# Designing a minibinder around a tryptophan on a cupin protein

A tryptophan on one of the target's strands is the most distinctive residue of this site, offering both a broad aromatic face and a ring NH that can donate a hydrogen bond. The target is a cupin domain-containing protein from Caulobacteraceae, possibly a single domain of it, and the binder is a helical protein of 69 residues. All structures and binding outcomes here are computed, and none is measured.

Target sequence: MTMIALKAGVAVPELTAWGSPETMGGATLEGDVQISGRTLLGTGRSRQSAGWYAATKGRFRLVYPFQEYATLIEGSLSLTDEATGETVWFEPGDSWIIPKGTPMIWEIHDERAVKHFMVSFDDL

Starting binder: DELPLDEEVLDLIREMMEEYGMSREKAIVAIRYLKRKGYSVSQIKRFLEKLGEMIKQFFDYYYEEVKAQ

In silico complex, binder last:
């Protein structure tokens, strides 16, 4: 394995369809959210992975089954932590950390939101 | 709604049990849920190749709720 650079300003690569929020533990609240992605580190069996993720316009709920660090690359996204009621808006370049078990609402305001992510299913 | 246990569904159940460690009962519930959302067996197999651990974790977290639906 060599370093994989995730440079600001590069074009989003071809992404593979990952279904709707329901395939990844979510529930669609509004719109026709379609998720796509590309794994750069790890596999579908790994307890840790990193890569690209995109979600199209809409709203969905997810209780996070993993720890996540991510950076928004494209689009306008708001995230609501349902445990606290806090909503935060993100623009490209902004990052978040979400602990496993956090009940989140995703709202994608543009045609799509694109992120770089790193996740782990392990407890800390 | 009952999930017809035809050959392709039985093969998928076996894959989910053997490759991802899901119980038979959870595999049936997961397939039923995803098929009710409009996904074919072949689409579910593609999702498992990319997201198998995610799918397992979802149905582990929500098993009782999803089963009741």
């Amino acid at each position: 394995m060599t370093m994989i650079a995730l440079k600001a300003g590069v074009a989003v690569p071809e992404l593979t369809a990952w279904g709707s929020p329901e395939t990844m533990g979510g529930a669609t609240l509004e719109g026709d959210v379609q998720i796509s992605g590309r794994t750069l580190l790890g596999t579908g069996r790994s307890r840790q992975s990193a890569g690209w993720y995109a979600a199209t316009k809409g709203r969905f709920r997810l209780v996070y089954p993993f720890q996540e660090y991510a950076t928004l690359i494209e689009g306008s996204l708001s995230l609501t932590d349902e445990a606290t009621g806090e909503t935060v808006w993100f623009e490209p370049g902004d990052s978040w950390i979400i602990p496993k078990g956090t009940p989140m609402i995703w709202e994608i305001h543009d045609e799509r939101a694109v992120k770089h992510f790193m996740v782990s299913f392990d407890d800390l | 709604d009952e999930l017809p246990l035809d050959e392709e569904v039985l093969d998928l159940i076996r894959e989910m049990m053997e490759e991802y460690g899901m119980s038979r009962e959870k595999a049936i519930v997961a397939i039923r849920y995803l098929k009710r959302k409009g996904y074919s067996v072949s689409q579910i197999k593609r999702f498992l190749e990319k997201l198998g651990e995610m799918i397992k974790q979802f149905f582990d977290y929500y098993y009782e709720e999803v089963k009741a639906q």

The tryptophan is target Trp18, and the binder's third helix lies against it. Each variant is made from, and compared with, the best design so far, called the reference.

## E49L

Binder Glu49, in helix 3, only grazes target Gly44. What does leucine do here?

Predicted binding is about the same, so the reference stays. Leu49 makes no lasting contact with the target, which suggests a peripheral position.

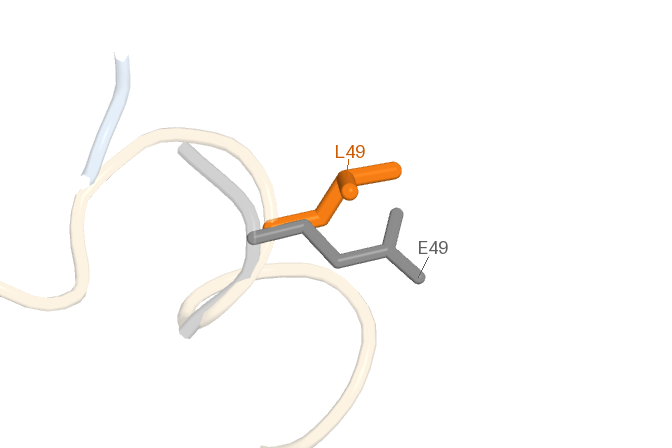
E49L has no target residue near enough to draw; close-ups show old side chains in gray, new ones in orange and target residues in blue. Dashes in these pictures mark polar contacts in a single prediction; only those that persist from model to model count as bonds in the text.

## I55R

Binder Ile55, also in helix 3, brushes target Thr23. How does arginine compare?

The substitution is predicted to diminish binding and is dropped. The variant cannot be placed reliably on the target, so contacts offer no explanation. Isoleucine may support the binder's own packing in a way that a charged chain cannot.

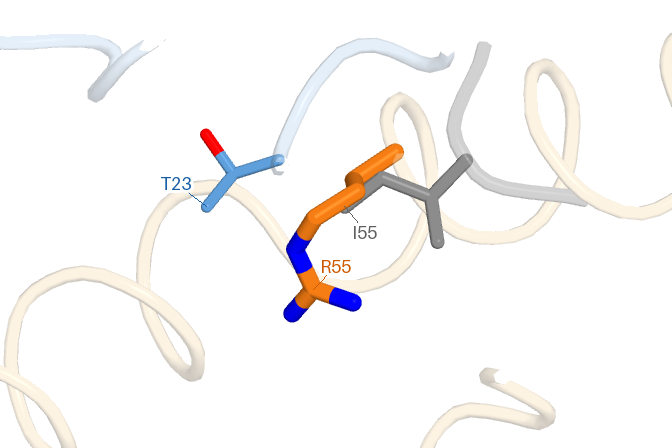
I55R with target Thr23.

## E19Q

Binder Glu19, in helix 1, packs against target Arg45 and forms a salt bridge and a backbone hydrogen bond with it. What happens with neutral glutamine?

The predicted effect is negligible, and Glu19 stays. Gln19 only skims the arginine, so this ion pair probably contributes little.

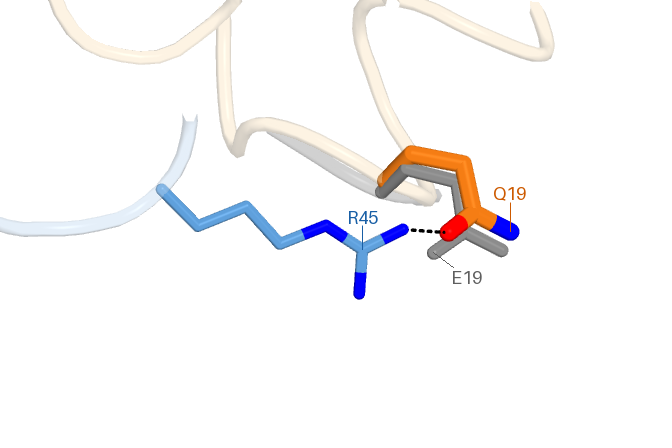
E19Q with target Arg45.

## F58M

Binder Phe58, in helix 3, rests on target Gly25. How does a flexible methionine fare?

Binding is predicted to hold level, and the reference is unchanged. Met58 reaches target Met24, Gly25 and Pro65, while binder Glu19 stops packing on target Arg45. A long nonpolar chain seems able to stand in for the ring.

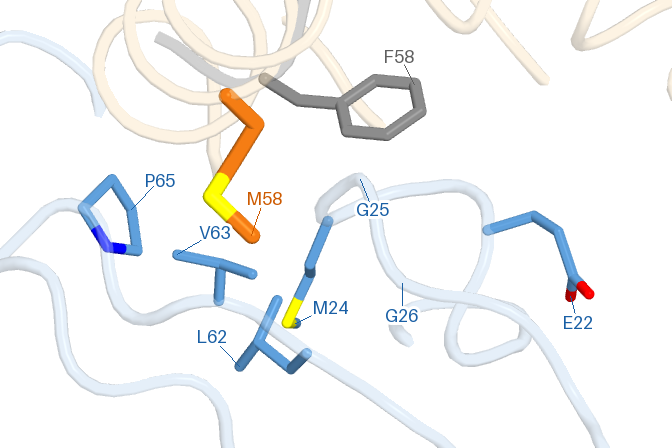
F58M with nearby target residues, including Met24, Gly25 and Pro65.

## R46H+L51I+Q57Y

In the binder's helix 3, Arg46 has no stable target contact, Leu51 packs on target Trp18 and Met24, and Gln57 lies on target Phe121. What comes of changing all three?

This variant is expected to be a stronger binder and becomes the reference. His46 hydrogen-bonds to the backbone of target Ala17, Ile51 keeps leucine's partners, and Tyr57 covers target Pro65, Lys100 and Phe121. Binder Lys50 now meets target Trp18, and binder Met54 adds target Leu62 and Pro65, though binder Tyr62 loses its hold on target Val63. The new hydrogen bond and broader packing may both help, but no single substitution can take the credit.

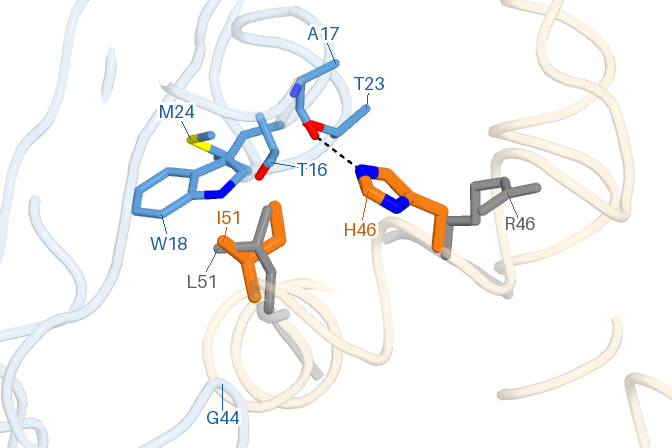
R46H and L51I with target residues including Ala17, Trp18 and Met24.

## F47L

Binder Phe47, in helix 3, packs against target Trp18, Gly19 and Thr23. Does leucine serve the same purpose?

The predicted effect is negative, so Phe47 stays. No dependable binding arrangement emerges. Leucine is nonpolar too, so the ring's size and flat shape are probably what suit this surface.

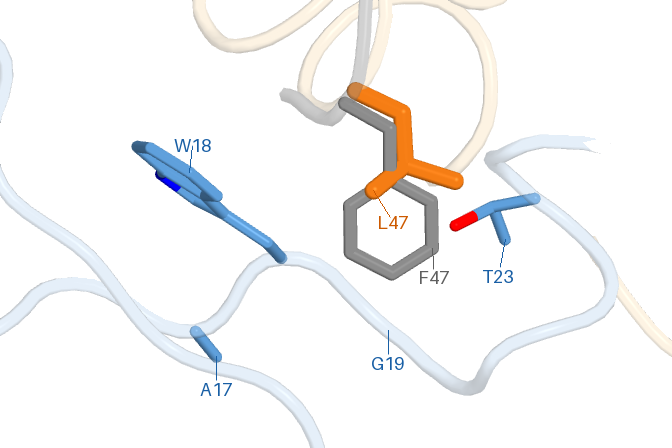
F47L with target Ala17, Trp18, Gly19 and Thr23.

## Y33Q+F47D+E49D

Binder Tyr33, in helix 2, leans on target Glu22. Binder Phe47 covers the patch by target Trp18, and binder Glu49 grazes target Gly44. How do glutamine and two aspartates perform?

Together they are predicted to diminish binding sharply and are discarded. The variant's position on the target is uncertain. A charge in place of the Phe47 ring is a plausible cause, although the other substitutions may contribute.

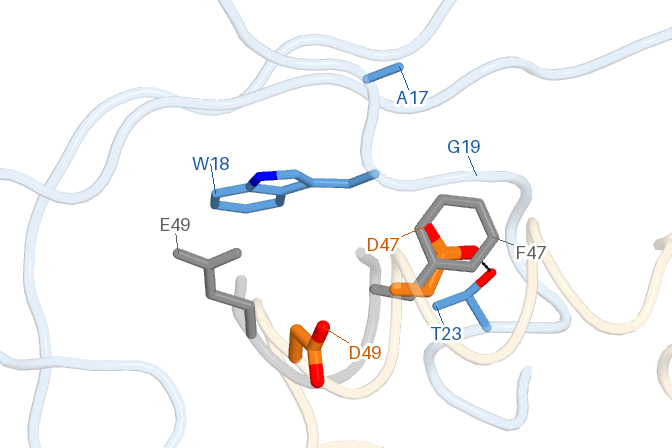
F47D and E49D with target Ala17, Trp18, Gly19 and Thr23.

## F47P

What if proline alone replaces binder Phe47, which sits against target Trp18, Gly19 and Thr23?

A much weaker binder is expected, and the reference stands. Again there is no reliable placement. Proline removes the aromatic face and, lacking a backbone NH, may also distort helix 3.

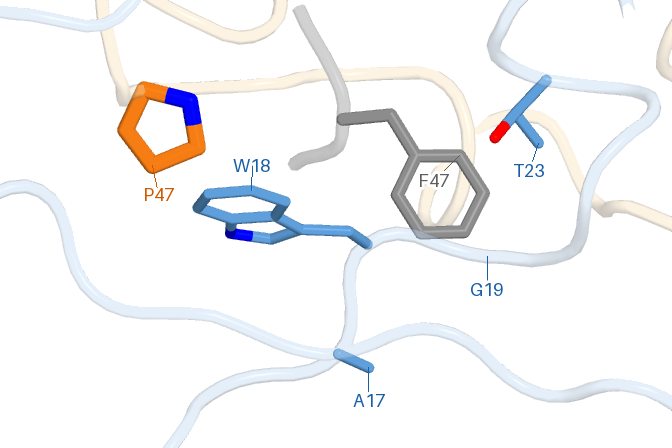
F47P, laid onto the earlier design's pose, with target Ala17, Trp18, Gly19 and Thr23.

## K50E

Binder Lys50, in helix 3, lies along target Trp18. What does reversing its charge do?

The substitution is predicted to boost binding, giving a new reference. Glu50 packs on target Thr16 and Trp18 and hydrogen-bonds to the tryptophan. Binder His46 also gains packing and a hydrogen bond with target Thr16. A carboxylate can accept a bond from the tryptophan's NH, as lysine cannot, and it may help position the histidine one turn away.

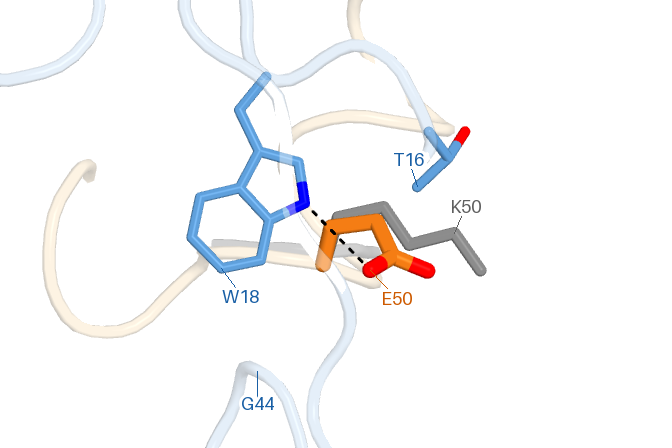
K50E with target Thr16, Trp18 and Gly44.

## E50P

Binder Glu50 now touches target Thr16 and hydrogen-bonds to target Trp18. How does proline fit there?

The predicted effect is strongly negative, and Glu50 is kept. Pro50 still packs on the tryptophan without bonding to it, and binder His46 loses target Thr16 and Ala17. Binder Tyr39 gains contacts with target Gly19 and Ser20, apparently too little to offset the lost polar network and possible helix strain.

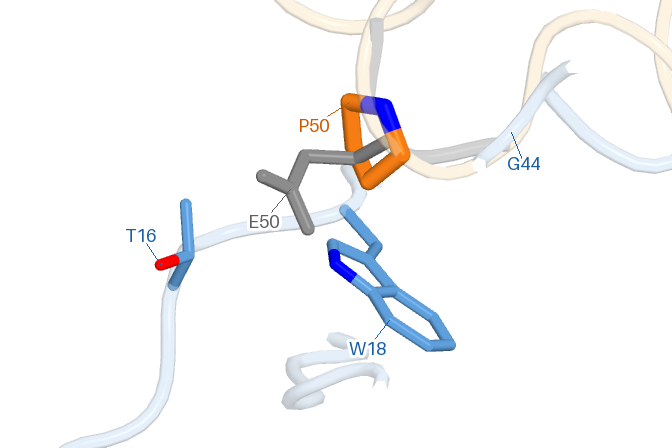
E50P with target Thr16, Trp18 and Gly44.

## F58L

In this reference, binder Phe58 packs on target Met24 and Gly25. What does leucine make of the position?

Expect a weaker binder; the substitution is not kept. Leu58 touches only the glycine, and binder Met54 loses target Leu62. Since methionine was tolerated earlier, reach probably matters more than aromaticity.

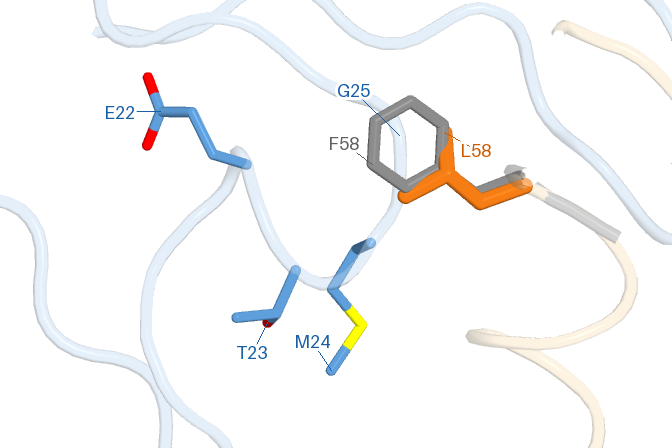
F58L with target Glu22, Thr23, Met24 and Gly25.

## E19Y+Y39N+Y62T

Binder Glu19 pairs with target Arg45. Binder Tyr39, in a loop, bonds to the backbone of target Ser20 and packs on target Thr23, while binder Tyr62, in helix 3, brushes target Val63. What follows when all three change?

The combination is predicted to diminish binding and is set aside. Tyr19 packs on the arginine without polar bonds, Asn39 only grazes the threonine, and Thr62 has no lasting contact. Losing Tyr39 is a reasonable suspect, given that E19Q made little difference, but this variant does not isolate it.

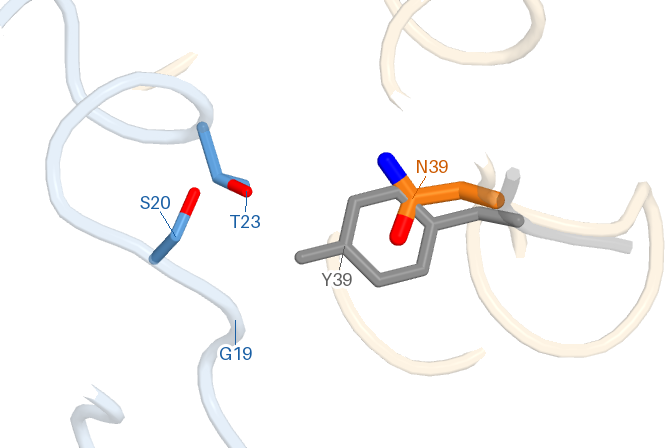
Y39N with target Gly19, Ser20 and Thr23.

## Y57S

Binder Tyr57 spans target Pro65 and Phe121. How does a small serine compare?

The predicted effect is negative, so tyrosine stays. Ser57 retains only the phenylalanine. Binder Met54 loses target Leu62 and Pro65, and binder His46 loses its bond to target Thr16. A large ring seems better suited to bridging this nonpolar surface.

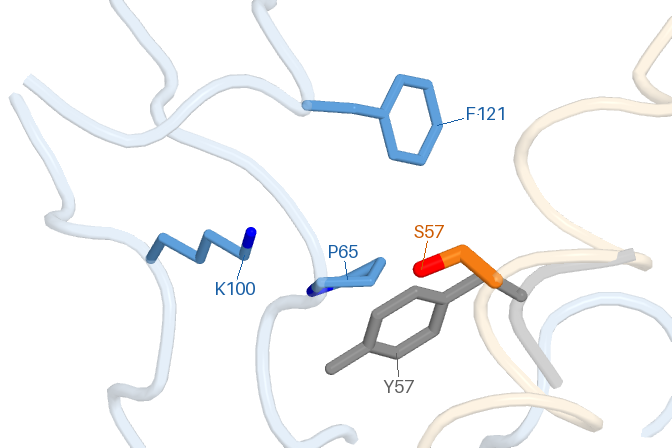
Y57S with target Pro65, Lys100 and Phe121.

## Y20L+E50Y+E53V

Binder Tyr20, in helix 1, packs on target Arg45, and binder Glu50 bonds to target Trp18. Binder Glu53, in helix 3, forms a salt bridge with target Arg47, packs on target Arg45 and Phe121, and bonds backbone to backbone with target Gly44. What do less polar replacements bring?

This variant is expected to be a weaker binder, leaving the reference in place. Leu20 keeps its packing, but Tyr50 touches only target Thr16, which binder His46 releases. Val53 keeps the backbone bond without the salt bridge, while binder Tyr57 gains a hydrogen bond to target Arg47. The loss of either glutamate could be responsible.

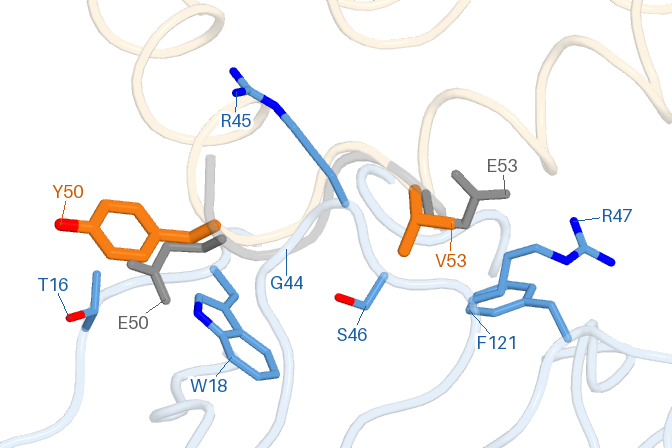
E50Y and E53V with target residues including Thr16, Trp18, Gly44 and Arg47.

## E53F

Binder Glu53 sits between target Arg45, Arg47 and Phe121. What does phenylalanine do as the only change?

It is predicted to diminish binding greatly, and Glu53 remains. Phe53 preserves the backbone bond to target Gly44 and packs on target Phe121, but contacts neither arginine. This positive patch appears to favor an acid, and the ring's bulk may add to the cost.

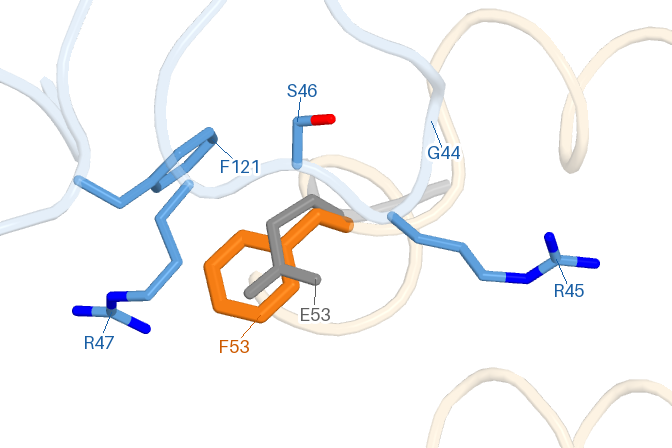
E53F with target Gly44, Arg45, Ser46, Arg47 and Phe121.

## E50L

Binder Glu50 both packs against and bonds to target Trp18, and also touches target Thr16. How does leucine, nonpolar and similar in size, compare?

The predicted effect is large and negative, so the reference holds. Leu50 packs on both residues but makes no hydrogen bond, and binder His46 loses target Thr16 and Ala17. Leucine suits helices well, so the missing polar network is the likelier cause.

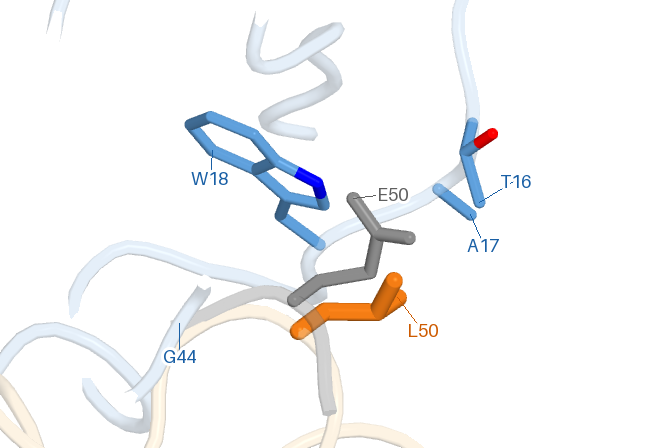
E50L with target Thr16, Ala17, Trp18 and Gly44.

## M54V

Binder Met54, in helix 3, reaches target Met24, Leu62, Pro65, Phe66 and Phe121. What is the effect of a shorter, branched valine?

The substitution is predicted to boost binding, and this variant becomes the reference. Val54 keeps target Met24, Phe66 and Phe121, and binder Tyr57 regains target Lys100. The contacts alone do not explain the gain, but a compact, less flexible side chain may seat the helix more snugly.

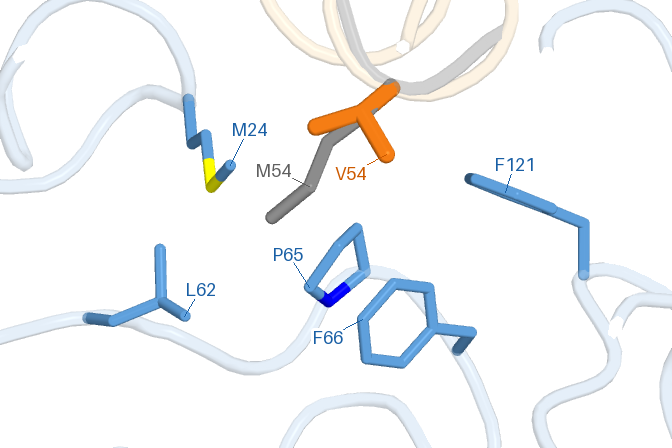
M54V with target Met24, Leu62, Pro65, Phe66 and Phe121.

## Y61N

Binder Tyr61, in helix 3, packed on target Pro65 at the start but now has no stable contact. Does asparagine change anything?

Predicted binding is essentially unchanged, and Tyr61 stays. Asn61 also makes no lasting contact, consistent with a position outside the interface.

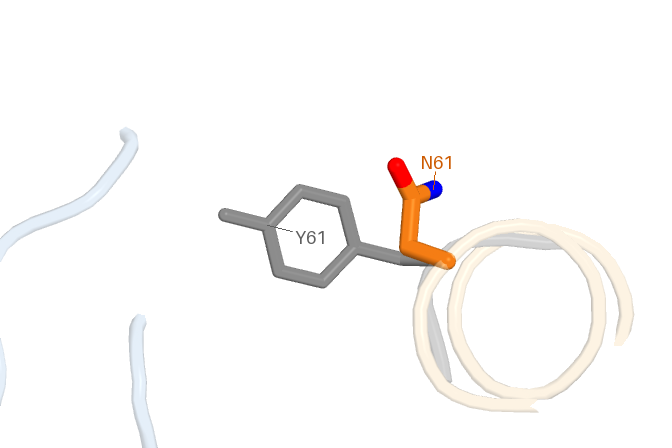
Y61N, with no target residue near enough to draw.

## The best design

The best design carries R46H+K50E+L51I+M54V+Q57Y. It is expected to be a far stronger binder than the starting design, and its interface is modelled with confidence.

Final binder: DELPLDEEVLDLIREMMEEYGMSREKAIVAIRYLKRKGYSVSQIKHFLEEIGEVIKYFFDYYYEEVKAQ

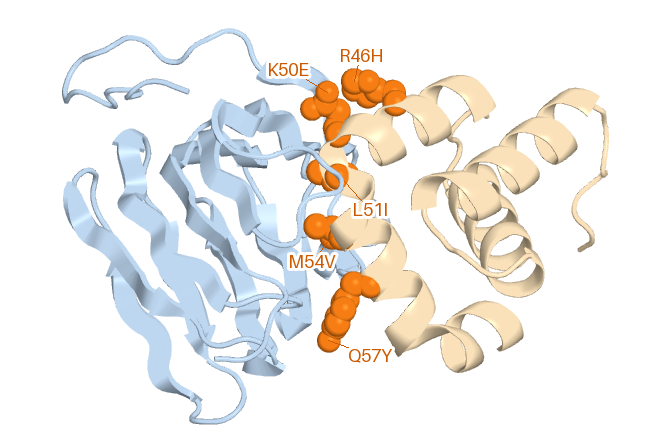
The final complex, with the target in pale blue, the binder in pale orange and side chains that differ from the start as orange spheres.

## What this target wants from a binder

The predictions favor an interface carried by helix 3. Around target Trp18, they favor an aromatic ring at binder position 47 and glutamate at 50, with binder His46 bonding to target Thr16 and Ala17. They also favor glutamate at binder position 53, facing target Arg47.

Against the target's nonpolar patch of Met24, Pro65, Phe66 and Phe121, the preferred binder side chains are a compact valine at 54, a broad tyrosine at 57 and a far-reaching phenylalanine or methionine at 58. Binder Tyr39, Ile51 and the Gly52 backbone also contact the target, though none was tested alone.

The predictions argue against proline at binder positions 47 and 50, nonpolar replacements for Glu50 and Glu53, smaller side chains at 47 and 57, leucine at 58, and arginine at 55. Binder positions 19, 49 and 61 each tolerate the single substitution tried there and appear to offer more freedom.